The target is a cadherin domain of mouse protocadherin beta-6.

Target sequence: IRYSIPEETESGYLVAHLAKDLGFRVGELATRRARIHHRGNKELLQLDVETGNLLLKEKPDREALCGATEPCVLHFQIILENPVQFFQTELQLTDINDHSPEF

Starting antibody Fv, with its heavy and light chains each numbered sequentially: VH: QVQLVQSGAEVKKPGASVKVSCKASGYTSTKDYINWVRQATGQGLEWMGWIDLKYGATGYAQKFQGRVTMTRNTSISTAYMELSSLRSEDTAVYYCARELESSNIIVLLYWGQGTTVTVSS VL: QSVLTQPPSVSAAPGQKVTISCSGSSSNIGDFEVSWYQQLPGTAPKLLIYDDDERASGIPDRFSGSKSGTSATLGITGLQTGDEADYYCGTLDQESQQAIVFGGGTKLTVL

Co-folded model of the target and the binder:
Amino acid sequence: IRYSIPEETESGYLVAHLAKDLGFRVGELATRRARIHHRGNKELLQLDVETGNLLLKEKPDREALCGATEPCVLHFQIILENPVQFFQTELQLTDINDHSPEF
Amino acid sequence: QVQLVQSGAEVKKPGASVKVSCKASGYTSTKDYINWVRQATGQGLEWMGWIDLKYGATGYAQKFQGRVTMTRNTSISTAYMELSSLRSEDTAVYYCARELESSNIIVLLYWGQGTTVTVSS
Amino acid sequence: QSVLTQPPSVSAAPGQKVTISCSGSSSNIGDFEVSWYQQLPGTAPKLLIYDDDERASGIPDRFSGSKSGTSATLGITGLQTGDEADYYCGTLDQESQQAIVFGGGTKLTVL
């Protein structure tokens, strides 16, 4: 699953209803000890296991995260237990004035 | 100050069960997990599983699934690990540990003093 | 027979430096943060390093951690006789679905 937010999005933004998108009941994430994991950017996203929502924890710094790379796509995992499962998640940071990709 | 105090040493015969306790003291966070790790004499560390002290959810290492049961008593902040159908290779020191809260994977910060379990006939 | 391989032993004189390796794979060290634990004789393990290179509270800066690819390294400088202990690396292993797997341990002797 890939989510997108504009660069400069402020902390506290609701990125996704993650439990709904993955097909889990609210509360199942807490029981299965769901966690979010990524390398190098561990404080960017927060998983609220009580609501099943994915939130932006701090304003992203596109330069620090991606430099000149386009598209700017960050890779995260959602880890659950009982049984152990991993879900790959992507977050794309879009330019505020971005245009449709050229072919 | 966070402390984990475990029950005393146990001597058991093969086929029996053992139940080790781990009392947590100090204030708990919103997430309060106790992990169990064992170590046979002269051997390495082996993770057994975790229990959520607040809600009682558990996650067991696959090796121990079916033989381990982790429970808790929230009124006294105590976790329990019970291992059944004991064999001589279960002779080990059993540790409880609390996690580092800021880590996205399990990292064990505070450890109990250990409980020696000896399985012999 | 851990999926994380450590040398069984290392040794060095007081004041010297030593490194302890932890070799894994893309299913563990390659994707997940490494922690290091010290176990002094007759005691419980103690967290030294987490998140590959962050020292736990109260750990002196002569202890350091690093990671390259699927290998992690614990470095100890200015060795003291009190550093004589067993050292374990630990991380998550995706292939075996273990929330924590530990290396086999390395015995450090200070001579």

Every structure and every effect on binding described here is a computational prediction, not a measurement.

Q: Light F32, in CDR-L1, rests against target H37, Q77 and F86. Is light F32Y a good idea or a bad idea for binding?

A: Neither, really. Predicted binding holds steady, and the starting design remains the reference, the best so far against which each variant is judged. Tyrosine adds a hydrogen bond to target Q77 but leaves F86, and light G30 loses its backbone hydrogen bond to target R39. These changes may cancel out.

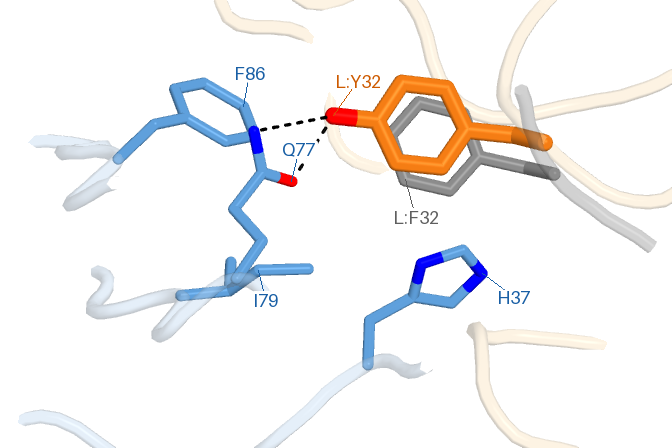
Light F32Y beside target H37, Q77, I79 and F86, with the old side chain gray, the new one orange and target residues blue. Throughout, dashed lines are the polar contacts of just the one model drawn; the discussion ignores those that don't recur across predictions.

Q: Heavy W50, in CDR-H2, lies against target R33 and E81 and hydrogen-bonds to the latter. Will heavy W50E let the binder engage the target more strongly?

A: No, about as strongly in the prediction, so tryptophan stays. Glutamate forms a salt bridge with target R33, but it also sits near the negative E81, and heavy I106 loses contact with target R33. Those costs probably offset the attraction.

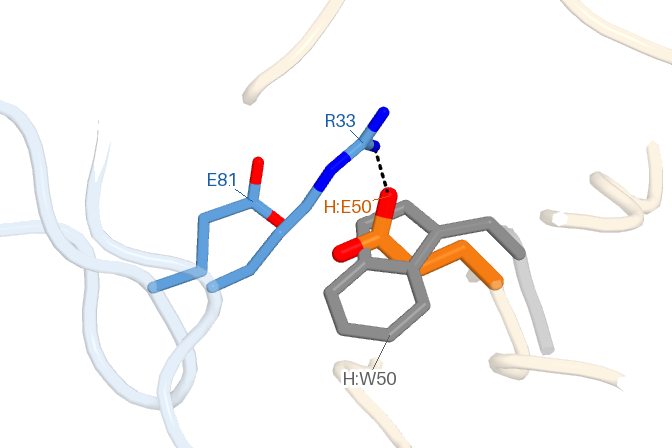
Heavy W50E with target R33 and E81.

Q: Heavy G59, in CDR-H2, only grazes target N82. How's binding affected by heavy G59A?

A: As modelled, it isn't, really, and the reference is unchanged. Alanine just brushes target E81 and N82, so its methyl group likely buries too little surface to matter.

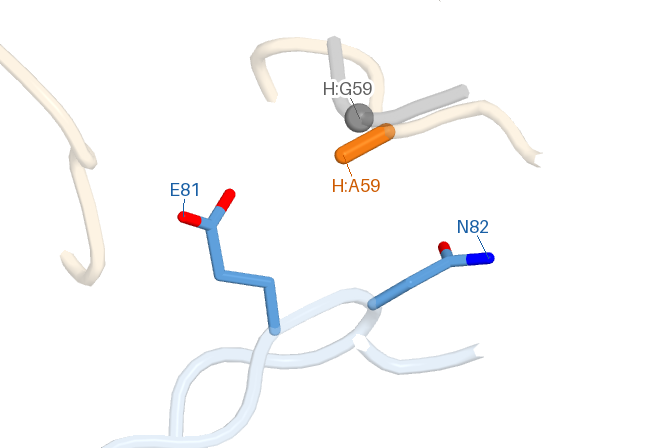
Heavy G59A near target E81 and N82.

Q: Heavy N104, in CDR-H3, makes faint contact with target R35, I36 and H37. Heavy N104L: good idea or bad?

A: Neither. Computed binding is about the same, and the substitution is dropped. Leucine settles against target H37 and K42, but a hydrophobic side chain may gain little from such polar neighbours.

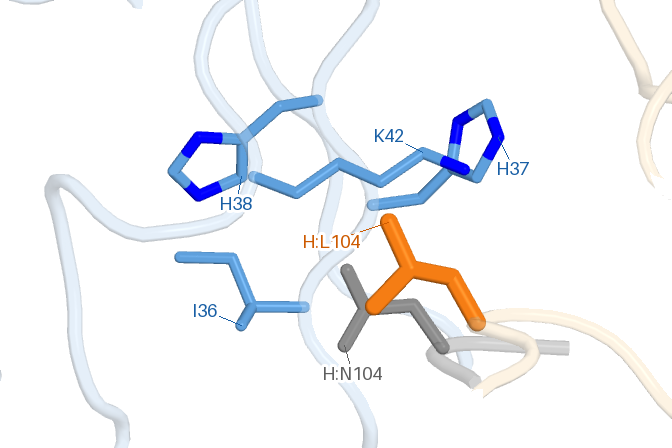
Heavy N104L with target I36, H37, H38 and K42.

Q: Light L92, in CDR-L3, touches target F86. Will light L92F make the binder hold on more strongly?

A: Yes, more strongly by prediction, and this variant becomes the reference. Phenylalanine reaches target I79 and V84 as well as F86, probably covering this hydrophobic patch more fully than leucine does. Elsewhere, heavy K54 gains a salt bridge and heavy Y55 a hydrogen bond, both to target E50, which may also contribute.

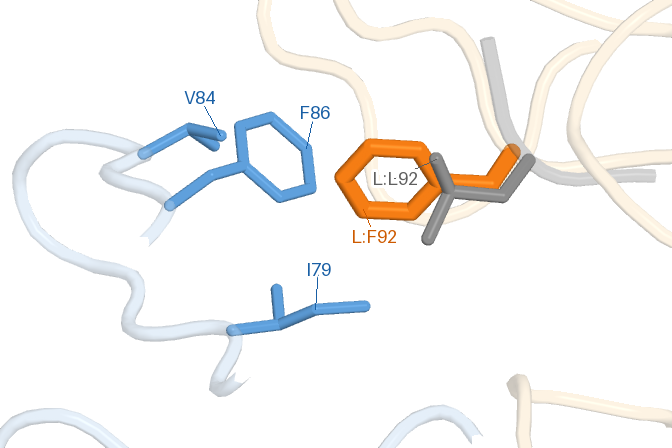
Light L92F against target I79, V84 and F86.

Q: Heavy Y33, in CDR-H1, leans on target R33, while light F32 now contacts target H37 and F86. How's binding affected by heavy Y33F together with light F32L?

A: Positively, in the model, and both substitutions enter the reference. Each new side chain keeps its predecessor's partners, so the local contacts do not explain the gain. Farther off, heavy Y55 meets target A30 and light Q97 hydrogen-bonds to the backbone of target V84. The smaller side chains may let the binder seat better, but neither can be credited alone.

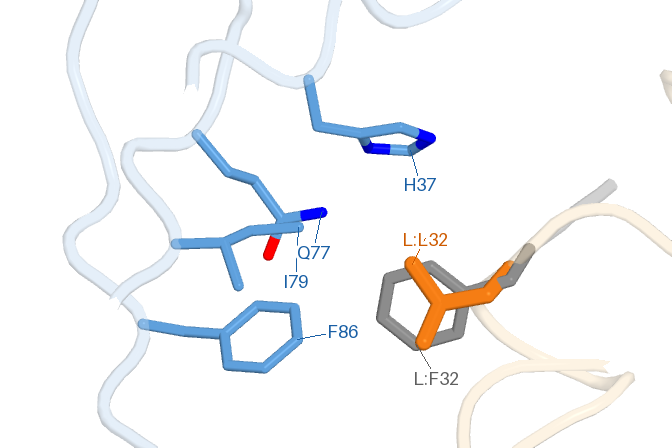
Light F32L with target H37, Q77, I79 and F86.

Q: In this reference, heavy N104 lies against target I36 and H37 and has a backbone hydrogen bond with R35. Is heavy N104D a good or a bad idea?

A: Good idea: predicted affinity rises, and the substitution is carried forward. Aspartate stays against target I36 and H37 and trades the R35 bond for hydrogen bonds to the backbone and side chain of H38. Light D31 also gains a hydrogen bond to target Q77. A short, strong hydrogen-bond acceptor seems to suit this site, where leucine brings no benefit, even with the negative target E43 nearby.

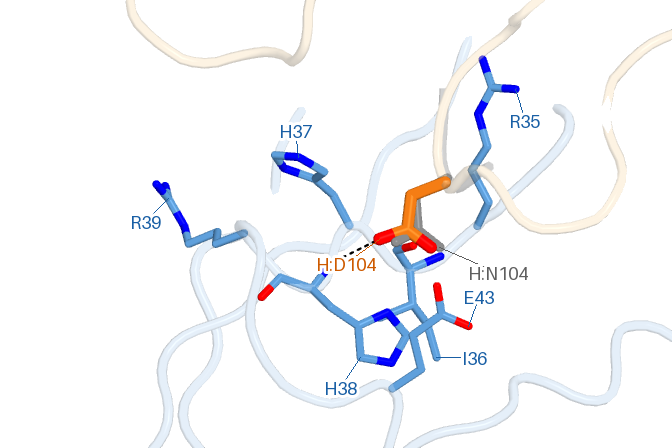
Heavy N104D among target R35, I36, H37, H38, R39 and E43.

Q: Heavy Y55, in CDR-H2, touches target A30 and hydrogen-bonds to E50, and light F92 covers target I79, V84 and F86. Will heavy Y55F plus light F92K strengthen engagement?

A: No, it is expected to weaken, so neither is kept. Heavy F55 touches target V49 and E50 but has no hydroxyl for the hydrogen bond. Light K92 still spans the patch and adds a salt bridge to target E81, while heavy W50 loses its bond to that residue and light L32 leaves target H37. The missing hydroxyl, a charge beside hydrophobic surface, or both could be responsible.

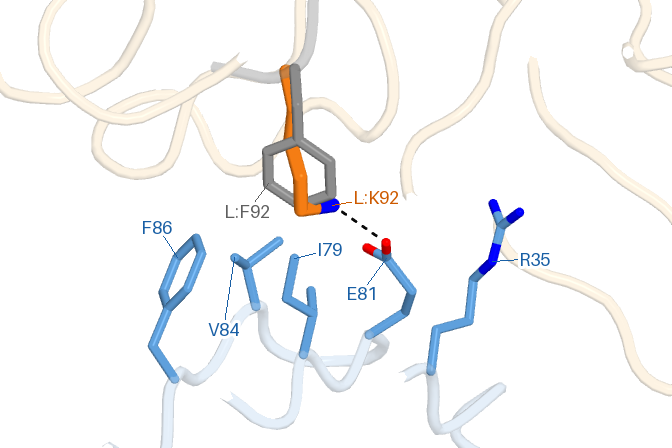
Light F92K with target R35, I79, E81, V84 and F86.

Q: Light Q97, in CDR-L3, sits against target V84 and hydrogen-bonds to its backbone. How's binding affected by light Q97P?

A: Negatively, by prediction, and glutamine stays. Proline still touches target V84 but cannot donate a hydrogen bond, and light L32 loses contact with target F86. Those losses, perhaps with a stiffer loop, are the likely cost.

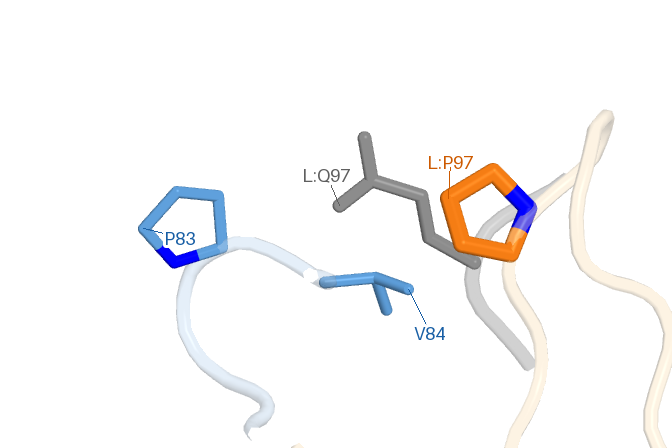
Light Q97P beside target P83 and V84.

Q: Light E33, in CDR-L1, lies against target H37 and hydrogen-bonds to it. Good idea or bad to make light E33H?

A: Bad idea; modelled binding drops, and the reference stands. Histidine keeps the contact without the hydrogen bond, although light D31 gains a backbone bond to target H37. A carboxylate is probably the better partner for that target histidine.

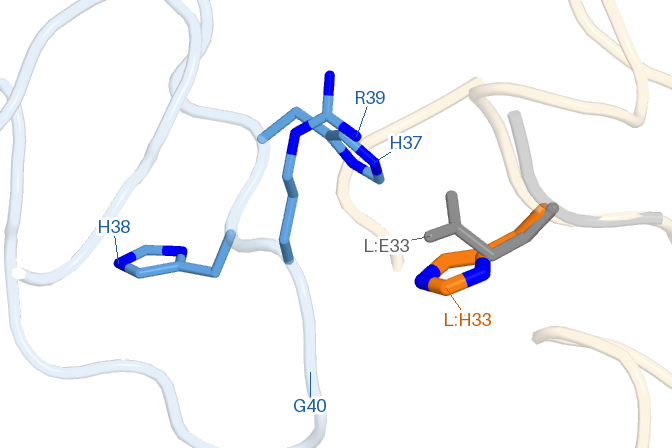
Light E33H near target H37, H38, R39 and G40.

Q: Heavy T58, in CDR-H2, has a backbone hydrogen bond with target N82, and heavy E99, in CDR-H3, forms a salt bridge with target R33. Will heavy T58V with heavy E99T give a stronger hold?

A: No, a far weaker one is predicted, and both are set aside. Valine preserves the backbone bond, but threonine scarcely reaches target R33. Heavy K54 loses its salt bridge and heavy D104 some of its contacts, while light A99 gains contact with target E81. Losing the charge partner of target R33 is the likeliest cause, though neither substitution is tested alone.

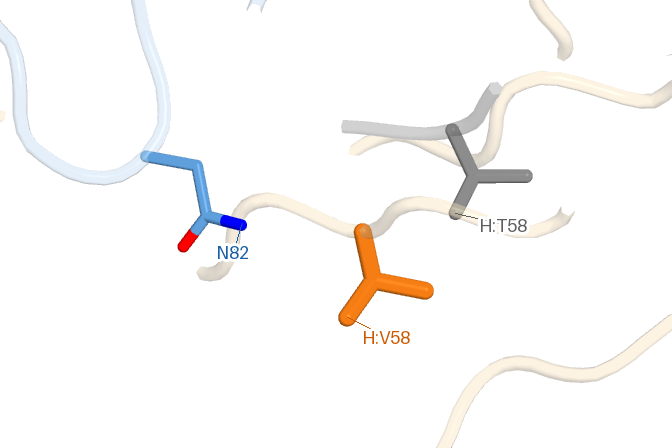
Heavy T58V next to target N82.

Q: Heavy I105, in CDR-H3, skims target R35, H37 and I79. How does heavy I105F affect binding?

A: Negatively, as computed, so isoleucine remains. The ring makes fuller contact with target H37 and I79, but light L32 and light E33 both lose their packing against target H37. The added bulk may crowd out useful neighbours.

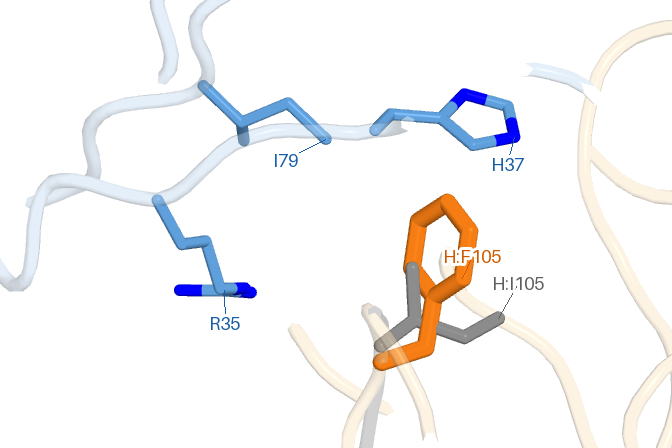
Heavy I105F with target R35, H37 and I79.

Q: Light Q94, in CDR-L3, rests on target F86. Is light Q94Y a good idea or a bad one?

A: A bad one; predicted binding falls sharply, and the variant is discarded. Tyrosine still touches target F86, but heavy K54 and Y55 lose their bonds to target E50, and heavy Y55 leaves target A30. Light K67, in the framework, also comes near the similarly charged target R39. The larger ring may shift the whole binder.

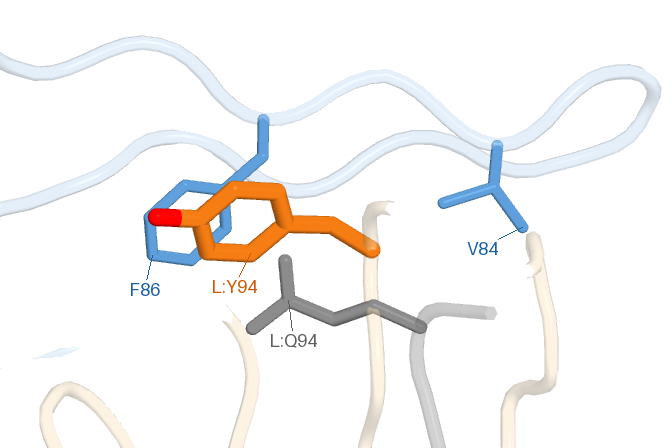
Light Q94Y beside target V84 and F86.

Q: Heavy F33 lies against target R33, and light E33 hydrogen-bonds to target H37. Will heavy F33E combined with light E33H let the binder engage more strongly?

A: No, far less strongly in the prediction, and the reference is retained. The model cannot place this variant reliably, so its contacts cannot be interpreted. Light E33H is already unfavorable alone, and the larger drop suggests that replacing the heavy-chain ring with a charge adds to the harm.

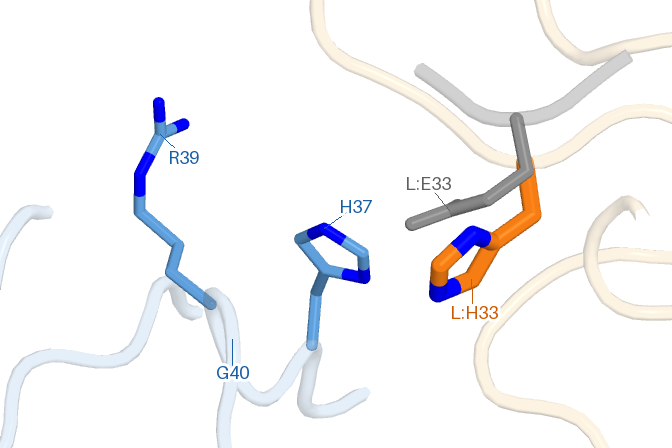
Light E33H with target H37, R39 and G40.

Q: Heavy K54, in CDR-H2, forms a salt bridge with target E50. How's binding affected by heavy K54Y?

A: Hardly at all, as modelled, and lysine stays. Tyrosine makes only glancing contact with target E50, and light Q97 loses its bond to the target V84 backbone. The salt bridge appears dispensable, perhaps because water competes for both charges.

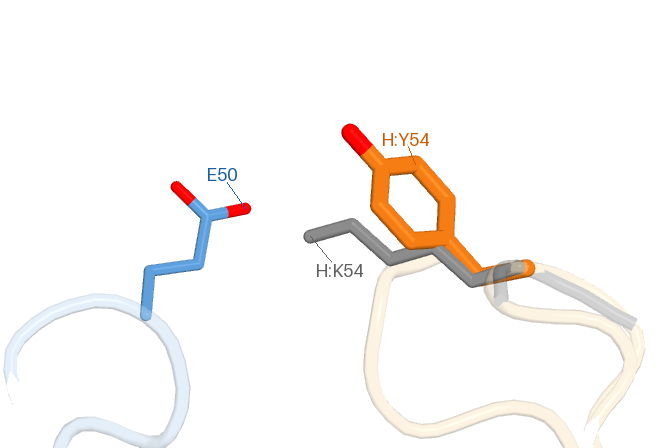
Heavy K54Y near target E50.

Q: Light E33 both touches and hydrogen-bonds to target H37. How about light E33S: good idea or bad?

A: Bad idea; expected affinity falls, so glutamate is kept. Serine makes no lasting contact with the target and is probably too short. Taken with the histidine variant, this suggests the position needs both reach and a good hydrogen-bond acceptor.

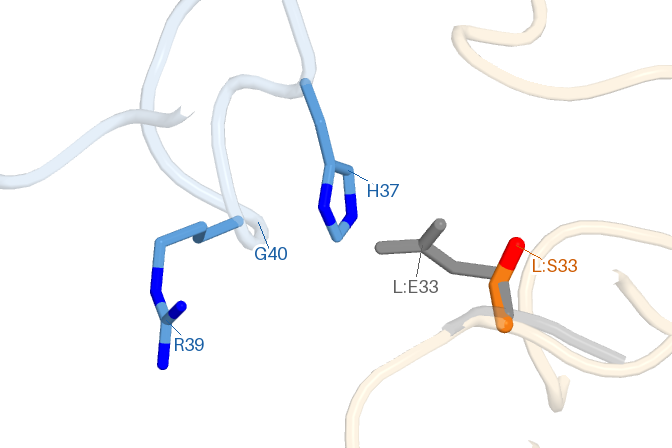
Light E33S with target H37, R39 and G40.

Q: Heavy I106, in CDR-H3, sits against target R33. Will heavy I106Y tighten binding?

A: No, predicted binding is much weaker, and the reference holds. Tyrosine touches and hydrogen-bonds to target R33, R35 and E81, and light D51 gains a salt bridge to target K42. However, heavy D104 gives up target I36 and both bonds to H38 for a bond to H37. The bulky ring probably displaces the loop, costing more than the new contacts return.

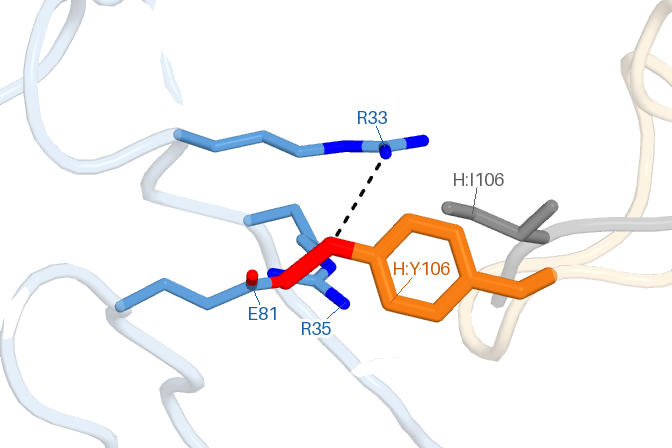
Heavy I106Y among target R33, R35 and E81.

Q: Light L32 nestles against target H37 and F86. How's binding affected by light L32S?

A: Very negatively, in the prediction, so leucine stays. Serine loses target F86 and only brushes H37, while heavy K31 comes close to the positive target R33. Since phenylalanine, tyrosine and leucine are all tolerated here, the position seems to need a sizeable nonpolar surface.

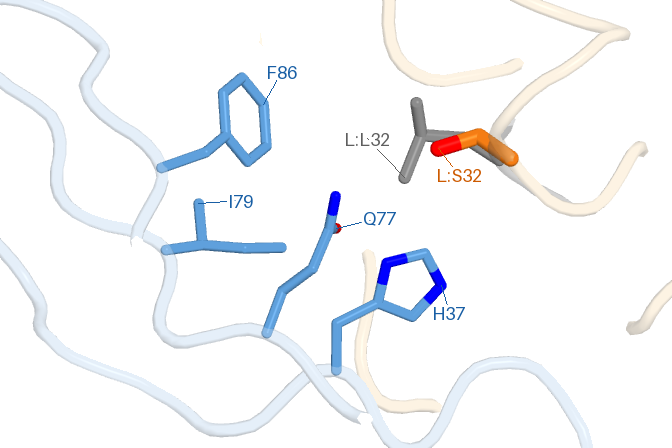
Light L32S with target H37, Q77, I79 and F86.

Q: Which design ranks best overall?

A: The one carrying heavy Y33F and N104D with light F32L and L92F. It is predicted to bind far better than the start, and its interface is modelled with confidence.

Its sequence is: VH: QVQLVQSGAEVKKPGASVKVSCKASGYTSTKDFINWVRQATGQGLEWMGWIDLKYGATGYAQKFQGRVTMTRNTSISTAYMELSSLRSEDTAVYYCARELESSDIIVLLYWGQGTTVTVSS VL: QSVLTQPPSVSAAPGQKVTISCSGSSSNIGDLEVSWYQQLPGTAPKLLIYDDDERASGIPDRFSGSKSGTSATLGITGLQTGDEADYYCGTFDQESQQAIVFGGGTKLTVL

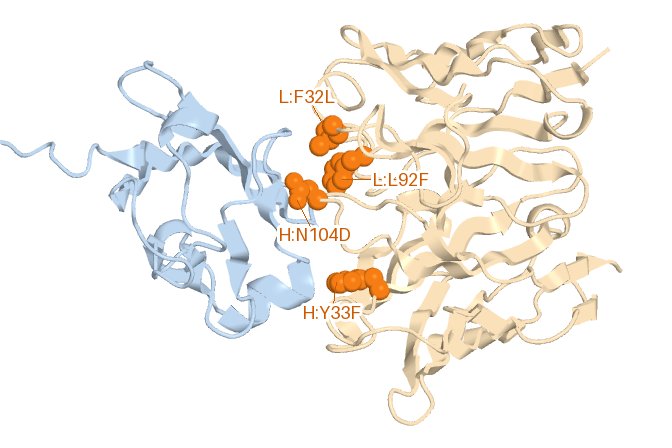
The whole final complex, with the target pale blue, the binder pale orange and the side chains that differ from the start as orange spheres.

Q: What does this target want from a binder?

A: The predictions favor hydrophobic cover over target I79, V84 and F86, with phenylalanine at light 92 and a substantial nonpolar side chain such as leucine at light 32. Around target H37 and H38 they favor carboxylates: glutamate at light 33 and aspartate at heavy 104. Glutamine suits light 97, where it reaches the target V84 backbone. Target R33 appears best served by a ring at heavy 33, an acid at heavy 99 and isoleucine at heavy 106, though the evidence for the first two comes from paired substitutions. Heavy 50, 54 and 59 each tolerate the one replacement tried.

The predictions argue against aromatic bulk at heavy 105, heavy 106 and light 94, serine at light 32 or 33, histidine at light 33 and proline at light 97. They tend to reward a new contact only when the surrounding ones survive it.